The target is the lysozyme inhibitor LprI N-terminal domain-containing protein from Nitrosomonas.

Target sequence: MIRKILSAGLILFALSASAAENEQAVQQHKAYSDAQVLGRCAGFLSFMSQLYAAQNQLIQAKDAALKSNSWRIATMGALLAADWRSENLASTADSIYEGAITSWRARLESADPDLSFSLNQESKFCLSHNQSQEIYREFLKRIANQTQN

Starting minibinder sequence: MDFEDFFDKKDYKEFIKEIKKLFKKIIDSLKDTFKIIYKISGSSEDKDFIKYIKNIKDLMIELKKEWNTNKNPEKIKPLLKKFLKGFLEVLDV

In silico complex, binder last:
């Protein structure tokens, strides 16, 4: 009985540690997936800023550029929450961002007949993630405030 | 996630380096955008935005100088705070 109780205790401890490890891994995978979305939208907004400027829509170009860079910060916040390696945060955030810009530029250069529809769909997609963007920027604000102490 | 578990001293230093890299890229992107806007519109620059960028750039230069010359934590911590606060305020839209 005592040996069974000790073995059950060790099994429960091992299962508890394994369950906590799995929850952390799930949360980190979600944060990494969120970073992919946030960086994609940052790149889309940068592309839109350039497109607005080329169309002489300067107010919208300025607004899109500022928002794009807010989403780049959120991307870094999400990568940090995903426990991404510290020395690769900026390069990873930049790779996602630049990849999205390159993809949209390629679609524009190919004269994709569905470009206008695709831009509208991407705008709606990114708007649906605005709360996620605010959450990860708030995470970085908390970290910045802690560096005061 | 616990902030203290997230940052040991090594990760904190690397995190600040990575934030500075990203900030430099963001500033260059915004300067490029605003250069195009000024060229097309013929209007004056956005003085408030340019002032924010100049202040953050000056803090980054001063921070780099303090890291290179004396590595004094008493001088570096206030500069880091000002840099991070200004950095996040510029992009809080």
């Amino acid at each position: 009985m005592i040996r069974k109780i000790l073995s059950a205790g060790l099994i429960l401890f091992a299962l508890s540690a394994s369950a906590a490890e799995n929850e952390q891994a799930v949360q980190q995978h979600k944060a990494y997936s969120d970073a992919q979305v946030l960086g994609r939208c940052a790149g889309f907004l940068s592309f839109m800023s350039q497109l607005y400027a080329a169309q002489n829509q300067l107010i919208q170009a300025k607004d899109a550029a500022l928002k794009s860079n807010s989403w780049r910060i959120a991307t870094m916040g999400a990568l940090l929450a995903a426990d991404w390696r510290s020395e690769n945060l900026a390069s990873t955030a930049d790779s996602i961002y630049e990849g999205a810009i390159t993809s949209w530029r390629a679609r524009l250069e190919s004269a994709d007949p569905d470009l206008s529809f695709s831009l509208n769909q991407e705008s709606k997609f990114c708007l649906s993630h605005n709360q996620s963007q605010e959450i990860y920027r708030e995470f970085l604000k908390r970290i910045a405030n802690q560096t005061q102490n | 996630m616990d902030f203290e578990d997230f940052f040991d001293k090594k990760d904190y230093k690397e995190f600040i380096k990575e934030i500075k890299k990203l900030f430099k890229k963001i500033i260059d992107s915004l300067k490029d955008t605003f250069k195009i806007i000024y060229k097309i519109s013929g209007s004056s620059e956005d003085k408030d935005f340019i002032k924010y960028i100049k202040n953050i750039k000056d803090l980054m230069i001063e921070l780099k100088k303090e890291w290179n010359t004396n590595k004094n934590p008493e001088k570096i911590k206030p500069l880091l705070k000002k840099f991070l606060k200004g950095f996040l305020e510029v992009l809080d839209v």

All structures and binding effects described here, however plausible, were computed rather than measured.

The first design, L84F+V93L, came out behind the starting binder in the prediction. Binder L84 had rested against target A144, and V93, at the end of the chain, against target L66 and K67. The variant could not be placed reliably on the target. Both substitutions added bulk, so crowding at either site was a possible cause.

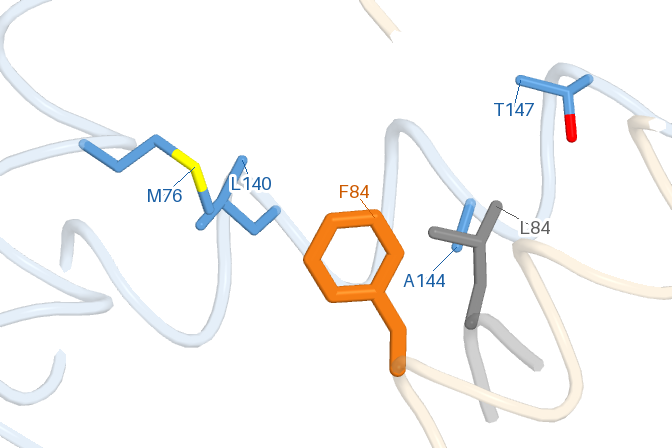
L84F is shown near target M76, L140, A144 and T147, with the old side chain gray, the new one orange and target residues blue. Throughout, dashed lines are the polar contacts of just the one model drawn; the text follows the consensus of the predictions, so the two can differ.

The calculation strongly disfavored I26N+D92E. Binder I26 had nestled among target N69, R72 and I73, while D92 formed salt bridges with target R137 and K141. No dependable binding arrangement emerged. E92 kept its charge, whereas N26 replaced a hydrophobic side chain with a polar one, making it the likelier culprit, though this pair could not settle that.

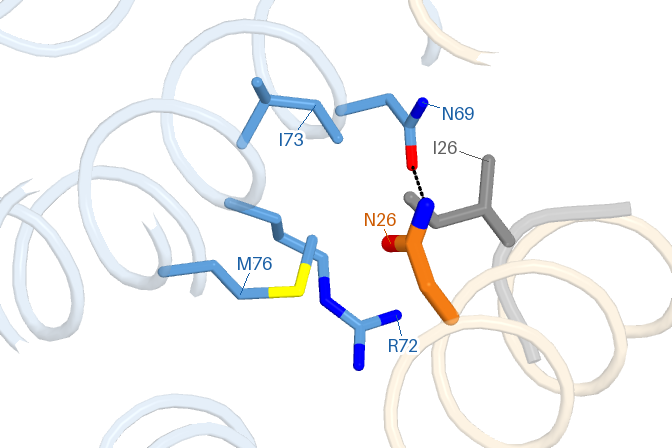
I26N is shown with target N69, R72, I73 and M76.

I37V came out ahead in the prediction. Valine, one carbon smaller, kept the contacts with target L58 and K62. Elsewhere, binder L30 gained target N69 and F34 gained target L66, while V93 lost target K67. The smaller side chain may have let the first helix settle more comfortably. This became the best design so far, and I37V was carried forward.

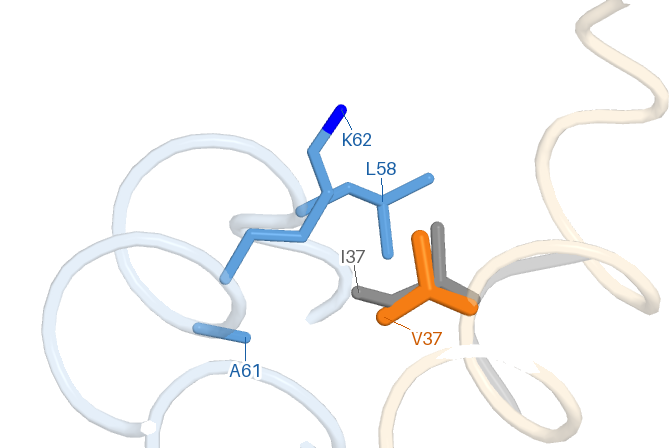
I37V is shown with target L58, A61 and K62.

Y12F+I26T fell far behind the best design so far in the prediction. Binder Y12 had touched target T147 in the starting complex, and I26 lay against target N69, R72 and I73. The variant's position on the target was uncertain. A polar residue at 26 again accompanied a large loss, although removing the tyrosine hydroxyl could also have contributed.

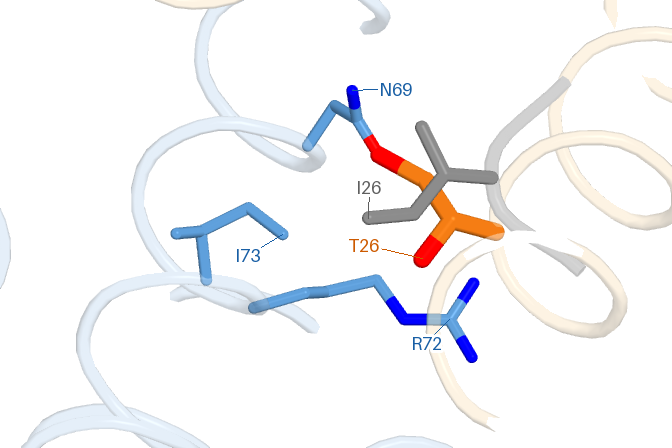
I26T is shown with target N69, R72 and I73.

F23M was heavily disfavored by the calculation. Binder F23 had only grazed target I73, and methionine made no lasting contact. Three other binder residues lost partners on the target: I26 lost I73, L30 lost L66, and F34 lost K62. The ring probably mattered indirectly, by supporting the helix that presented these side chains.

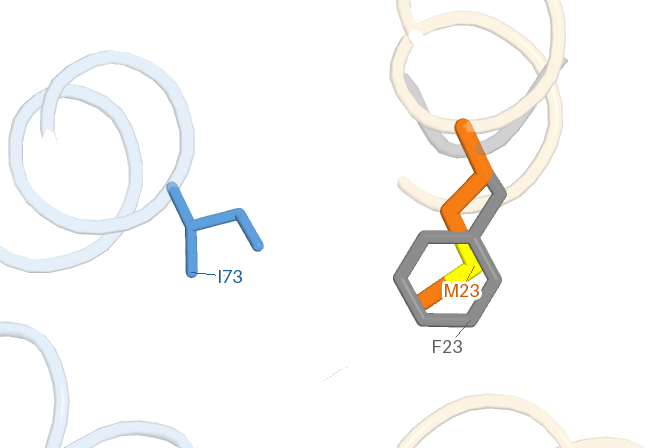
F23M is shown with target I73.

With L22M+I40T, the design came out behind in the prediction. Binder L22 had leaned on target M76; methionine also reached target R72 and A90. T40 kept the contact I40 had made with target L58. Meanwhile, binder I26 lost target R72 and L30 lost target N69, though V93 regained target K67. Methionine's longer reach may have come at its neighbors' expense, but the two substitutions were not separated.

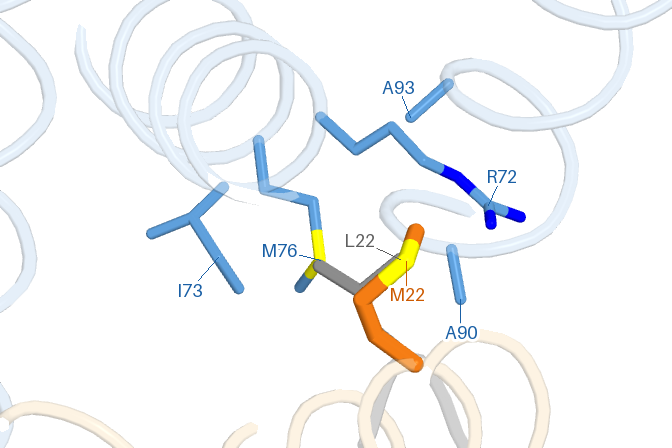
L22M is shown with target R72, I73, M76, A90 and A93.

The calculation disfavored L22N by a wide margin. Binder L22 had offered a hydrophobic surface to target M76, and with asparagine there was no convincing model of the complex. Asparagine is close to leucine in size, but burying its amide means giving up hydrogen bonds to water, which likely made it a poor partner for methionine.

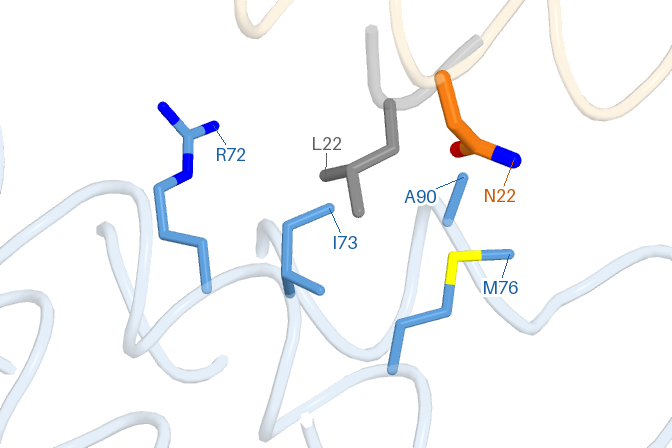
L22N is laid onto the earlier design's pose, with target R72, I73, M76 and A90.

M1I also finished far behind in the prediction. Binder M1, in the opening loop, had no persistent contact with the target, yet the isoleucine variant could not be docked with any certainty. The contacts did not explain this result.

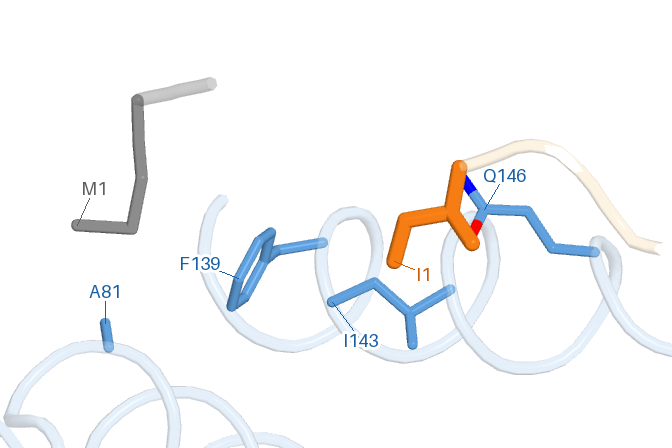
M1I is laid onto the earlier design's pose, with target A81, F139, I143 and Q146.

I36L+L88F was strongly favored by the calculation. Binder I36 had made no regular target contact, and leucine just brushed target A53. In the best design so far, binder L88 touched only target K141, whereas phenylalanine spanned I73, K141 and A144. Binder F15 also gained target T147 and binder L80 gained target Q148, while F34 lost target L66. A broad ring bridging two target helices was a plausible source of the gain, but neither substitution was tested alone. Both joined I37V in the new best design so far.

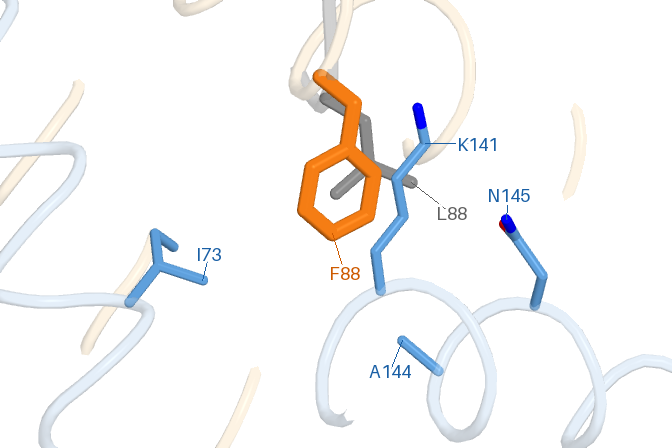
L88F is shown with target I73, K141, A144 and N145.

E18Q+V90A came out well behind in the prediction. Binder E18 had hydrogen-bonded to the backbone of target A90. Glutamine kept that bond, added one to the backbone of target E87, and touched target M76, S86, E87 and L89. At binder position 90, alanine skimmed target L66 just as valine had. Binder I26, however, lost target I73. The added contacts did not translate into better predicted binding, and the loss could not be assigned to either substitution.

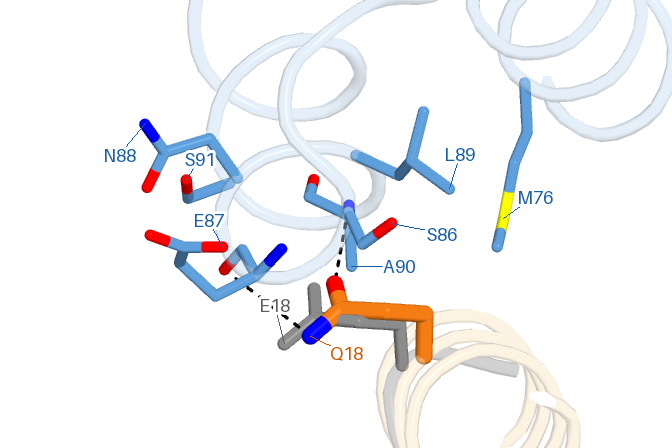
E18Q is shown with target M76, S86, E87, N88, L89, A90 and S91.

D11F+K81R came out about level in the prediction and was not kept. Binder D11 had no stable target partner, while phenylalanine reached target L80 and W84. R81 preserved the contact K81 had made with target Q148 and added a hydrogen bond to it. Binder F7 lost target I143, which may have offset these gains.

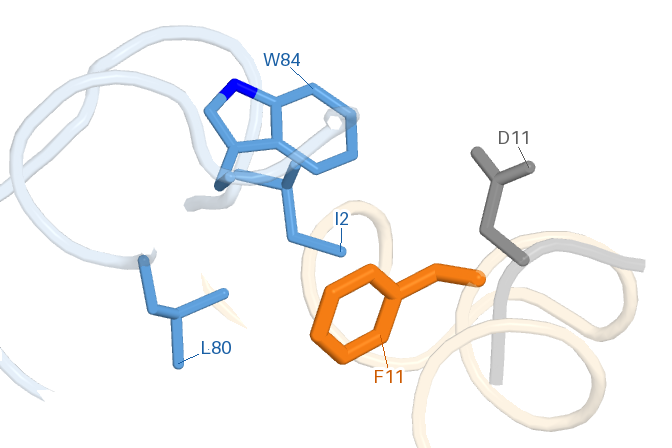
D11F is shown with target I2, L80 and W84.

On its own, I26N was sharply disfavored by the calculation. Binder N26 stayed against target N69 and R72, hydrogen-bonding to R72 and the N69 backbone, but lacked isoleucine's contact with target I73. Elsewhere, binder F34 regained target L66, and binder E14 came near the like-charged target E87. Hydrogen bonds apparently could not replace hydrophobic contact here, a reading consistent with both earlier designs that made position 26 polar.

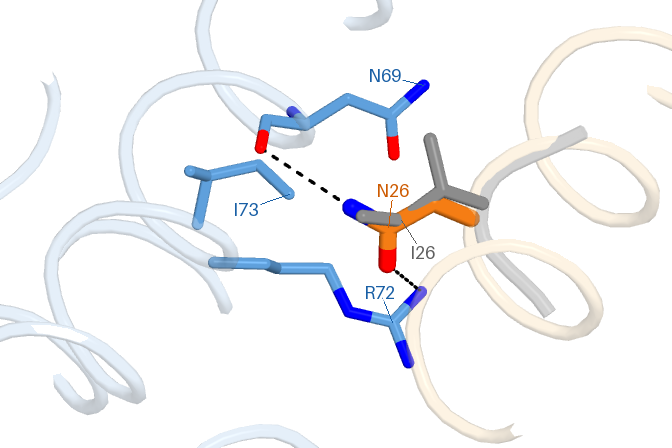
I26N is shown with target N69, R72 and I73.

The calculation neither favored nor disfavored F34Y to any clear degree. Both rings at binder position 34 lay against target K62, and binder F7 lost target I143. The hydroxyl seemed to be accommodated without finding a useful partner, so F34 stayed.

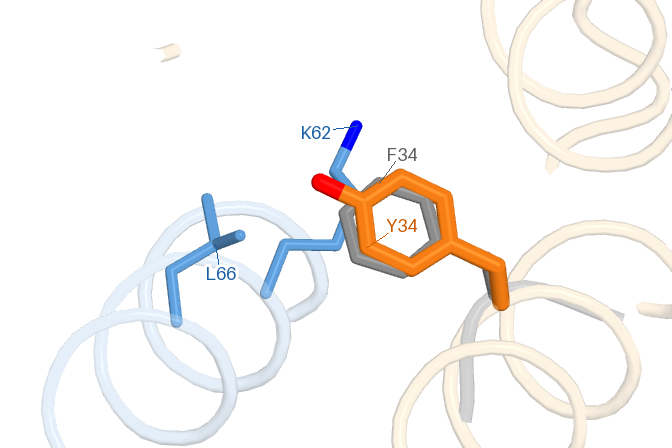
F34Y is shown with target K62 and L66.

D11F+I40T roughly tied the best design so far in the prediction, and was set aside. This time binder F11, like D11, held no consistent target contact, casting doubt on its earlier reach to target L80 and W84. T40 touched target L58 as I40 had. Threonine's apparent tolerance here suggested that L22M had caused the setback in L22M+I40T, although the background had since changed.

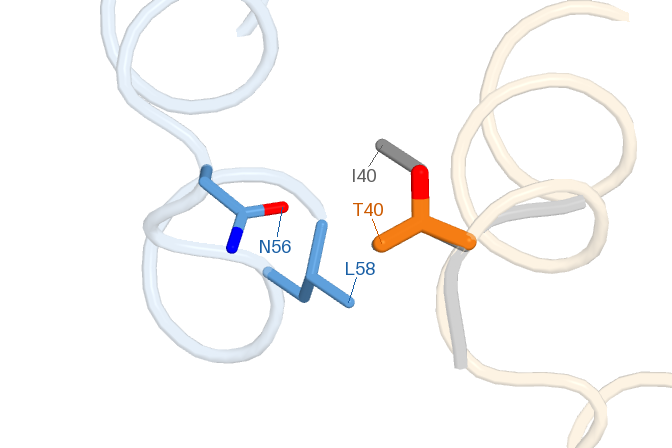
I40T is shown with target N56 and L58.

F88D landed far behind in the prediction. Binder F88 had covered target I73, K141 and A144, and the aspartate variant had no trustworthy placement. Although aspartate could in principle pair with K141, it removed the ring and brought a charge to a largely nonpolar patch. This fitted a preference for a large hydrophobic side chain at 88.

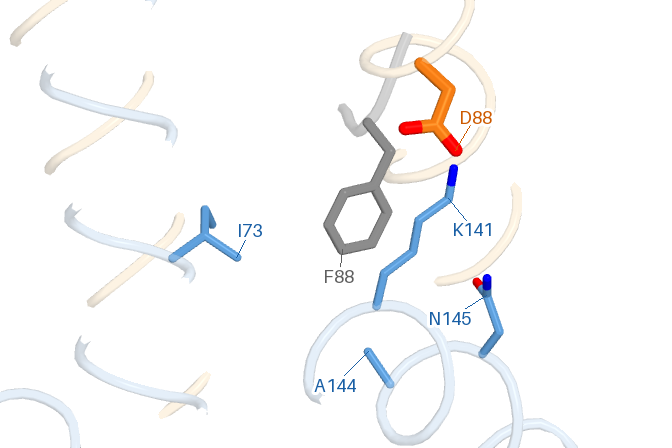
F88D is laid onto the earlier design's pose, with target I73, K141, A144 and N145.

D58S left the prediction essentially unchanged and was not adopted. Neither residue at this position in the binder's second helix engaged the target. Binder M1 and F3 picked up target F139 and R142, respectively, and binder K10 hydrogen-bonded to the backbone of target W84, but these distant changes brought no clear benefit.

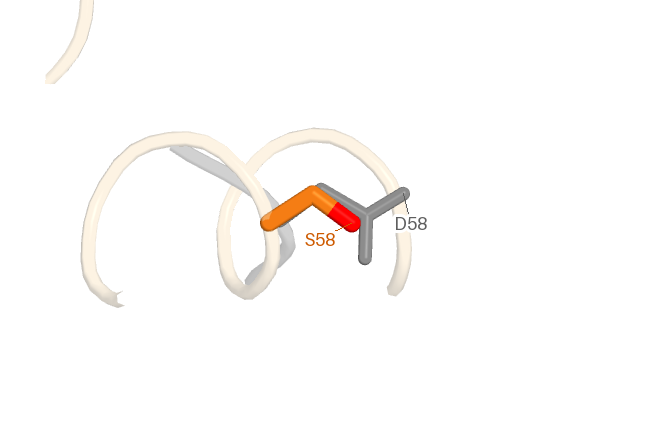
D58S is shown with no target residue close enough to be drawn.

The best design overall carried I36L+I37V+L88F. It came out far ahead of the starting binder in the prediction, with a confidently modelled interface.

Final sequence: MDFEDFFDKKDYKEFIKEIKKLFKKIIDSLKDTFKLVYKISGSSEDKDFIKYIKNIKDLMIELKKEWNTNKNPEKIKPLLKKFLKGFFEVLDV

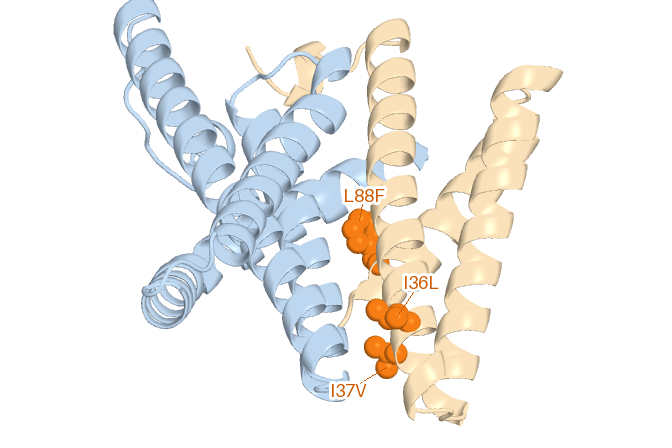
The whole final complex is shown with the target pale blue, the binder pale orange, and side chains that differ from the start as orange spheres.

For this target, the predictions favored a largely hydrophobic face built from the binder's first and third helices. The best-supported needs were isoleucine at binder position 26, against target N69, R72 and I73; leucine at 22, against target M76; and a large nonpolar residue at 88, spanning target I73, K141 and A144. Phenylalanine served there, in combination with L36. The calculation also preferred phenylalanine to methionine at binder 23, and valine to isoleucine at 37, beside target L58 and K62.

Other modelled contacts were never tested by substitution: binder F15 against target L80, L140, I143, A144 and T147; binder F87 and L91 against target I73; and salt bridges from binder K25 to target D94 and binder D46 to target K62. Binder positions 11, 34, 40, 58 and 81 appeared tolerant of the substitutions tried.

The predictions argued against polar or charged residues at binder 22, 26 and 88, and against M1I, for reasons that remained unclear. Extra hydrogen bonds did not rescue designs in which position 26 lost touch with target I73, so the predictions favored preserving hydrophobic contact around that residue over adding polar contacts.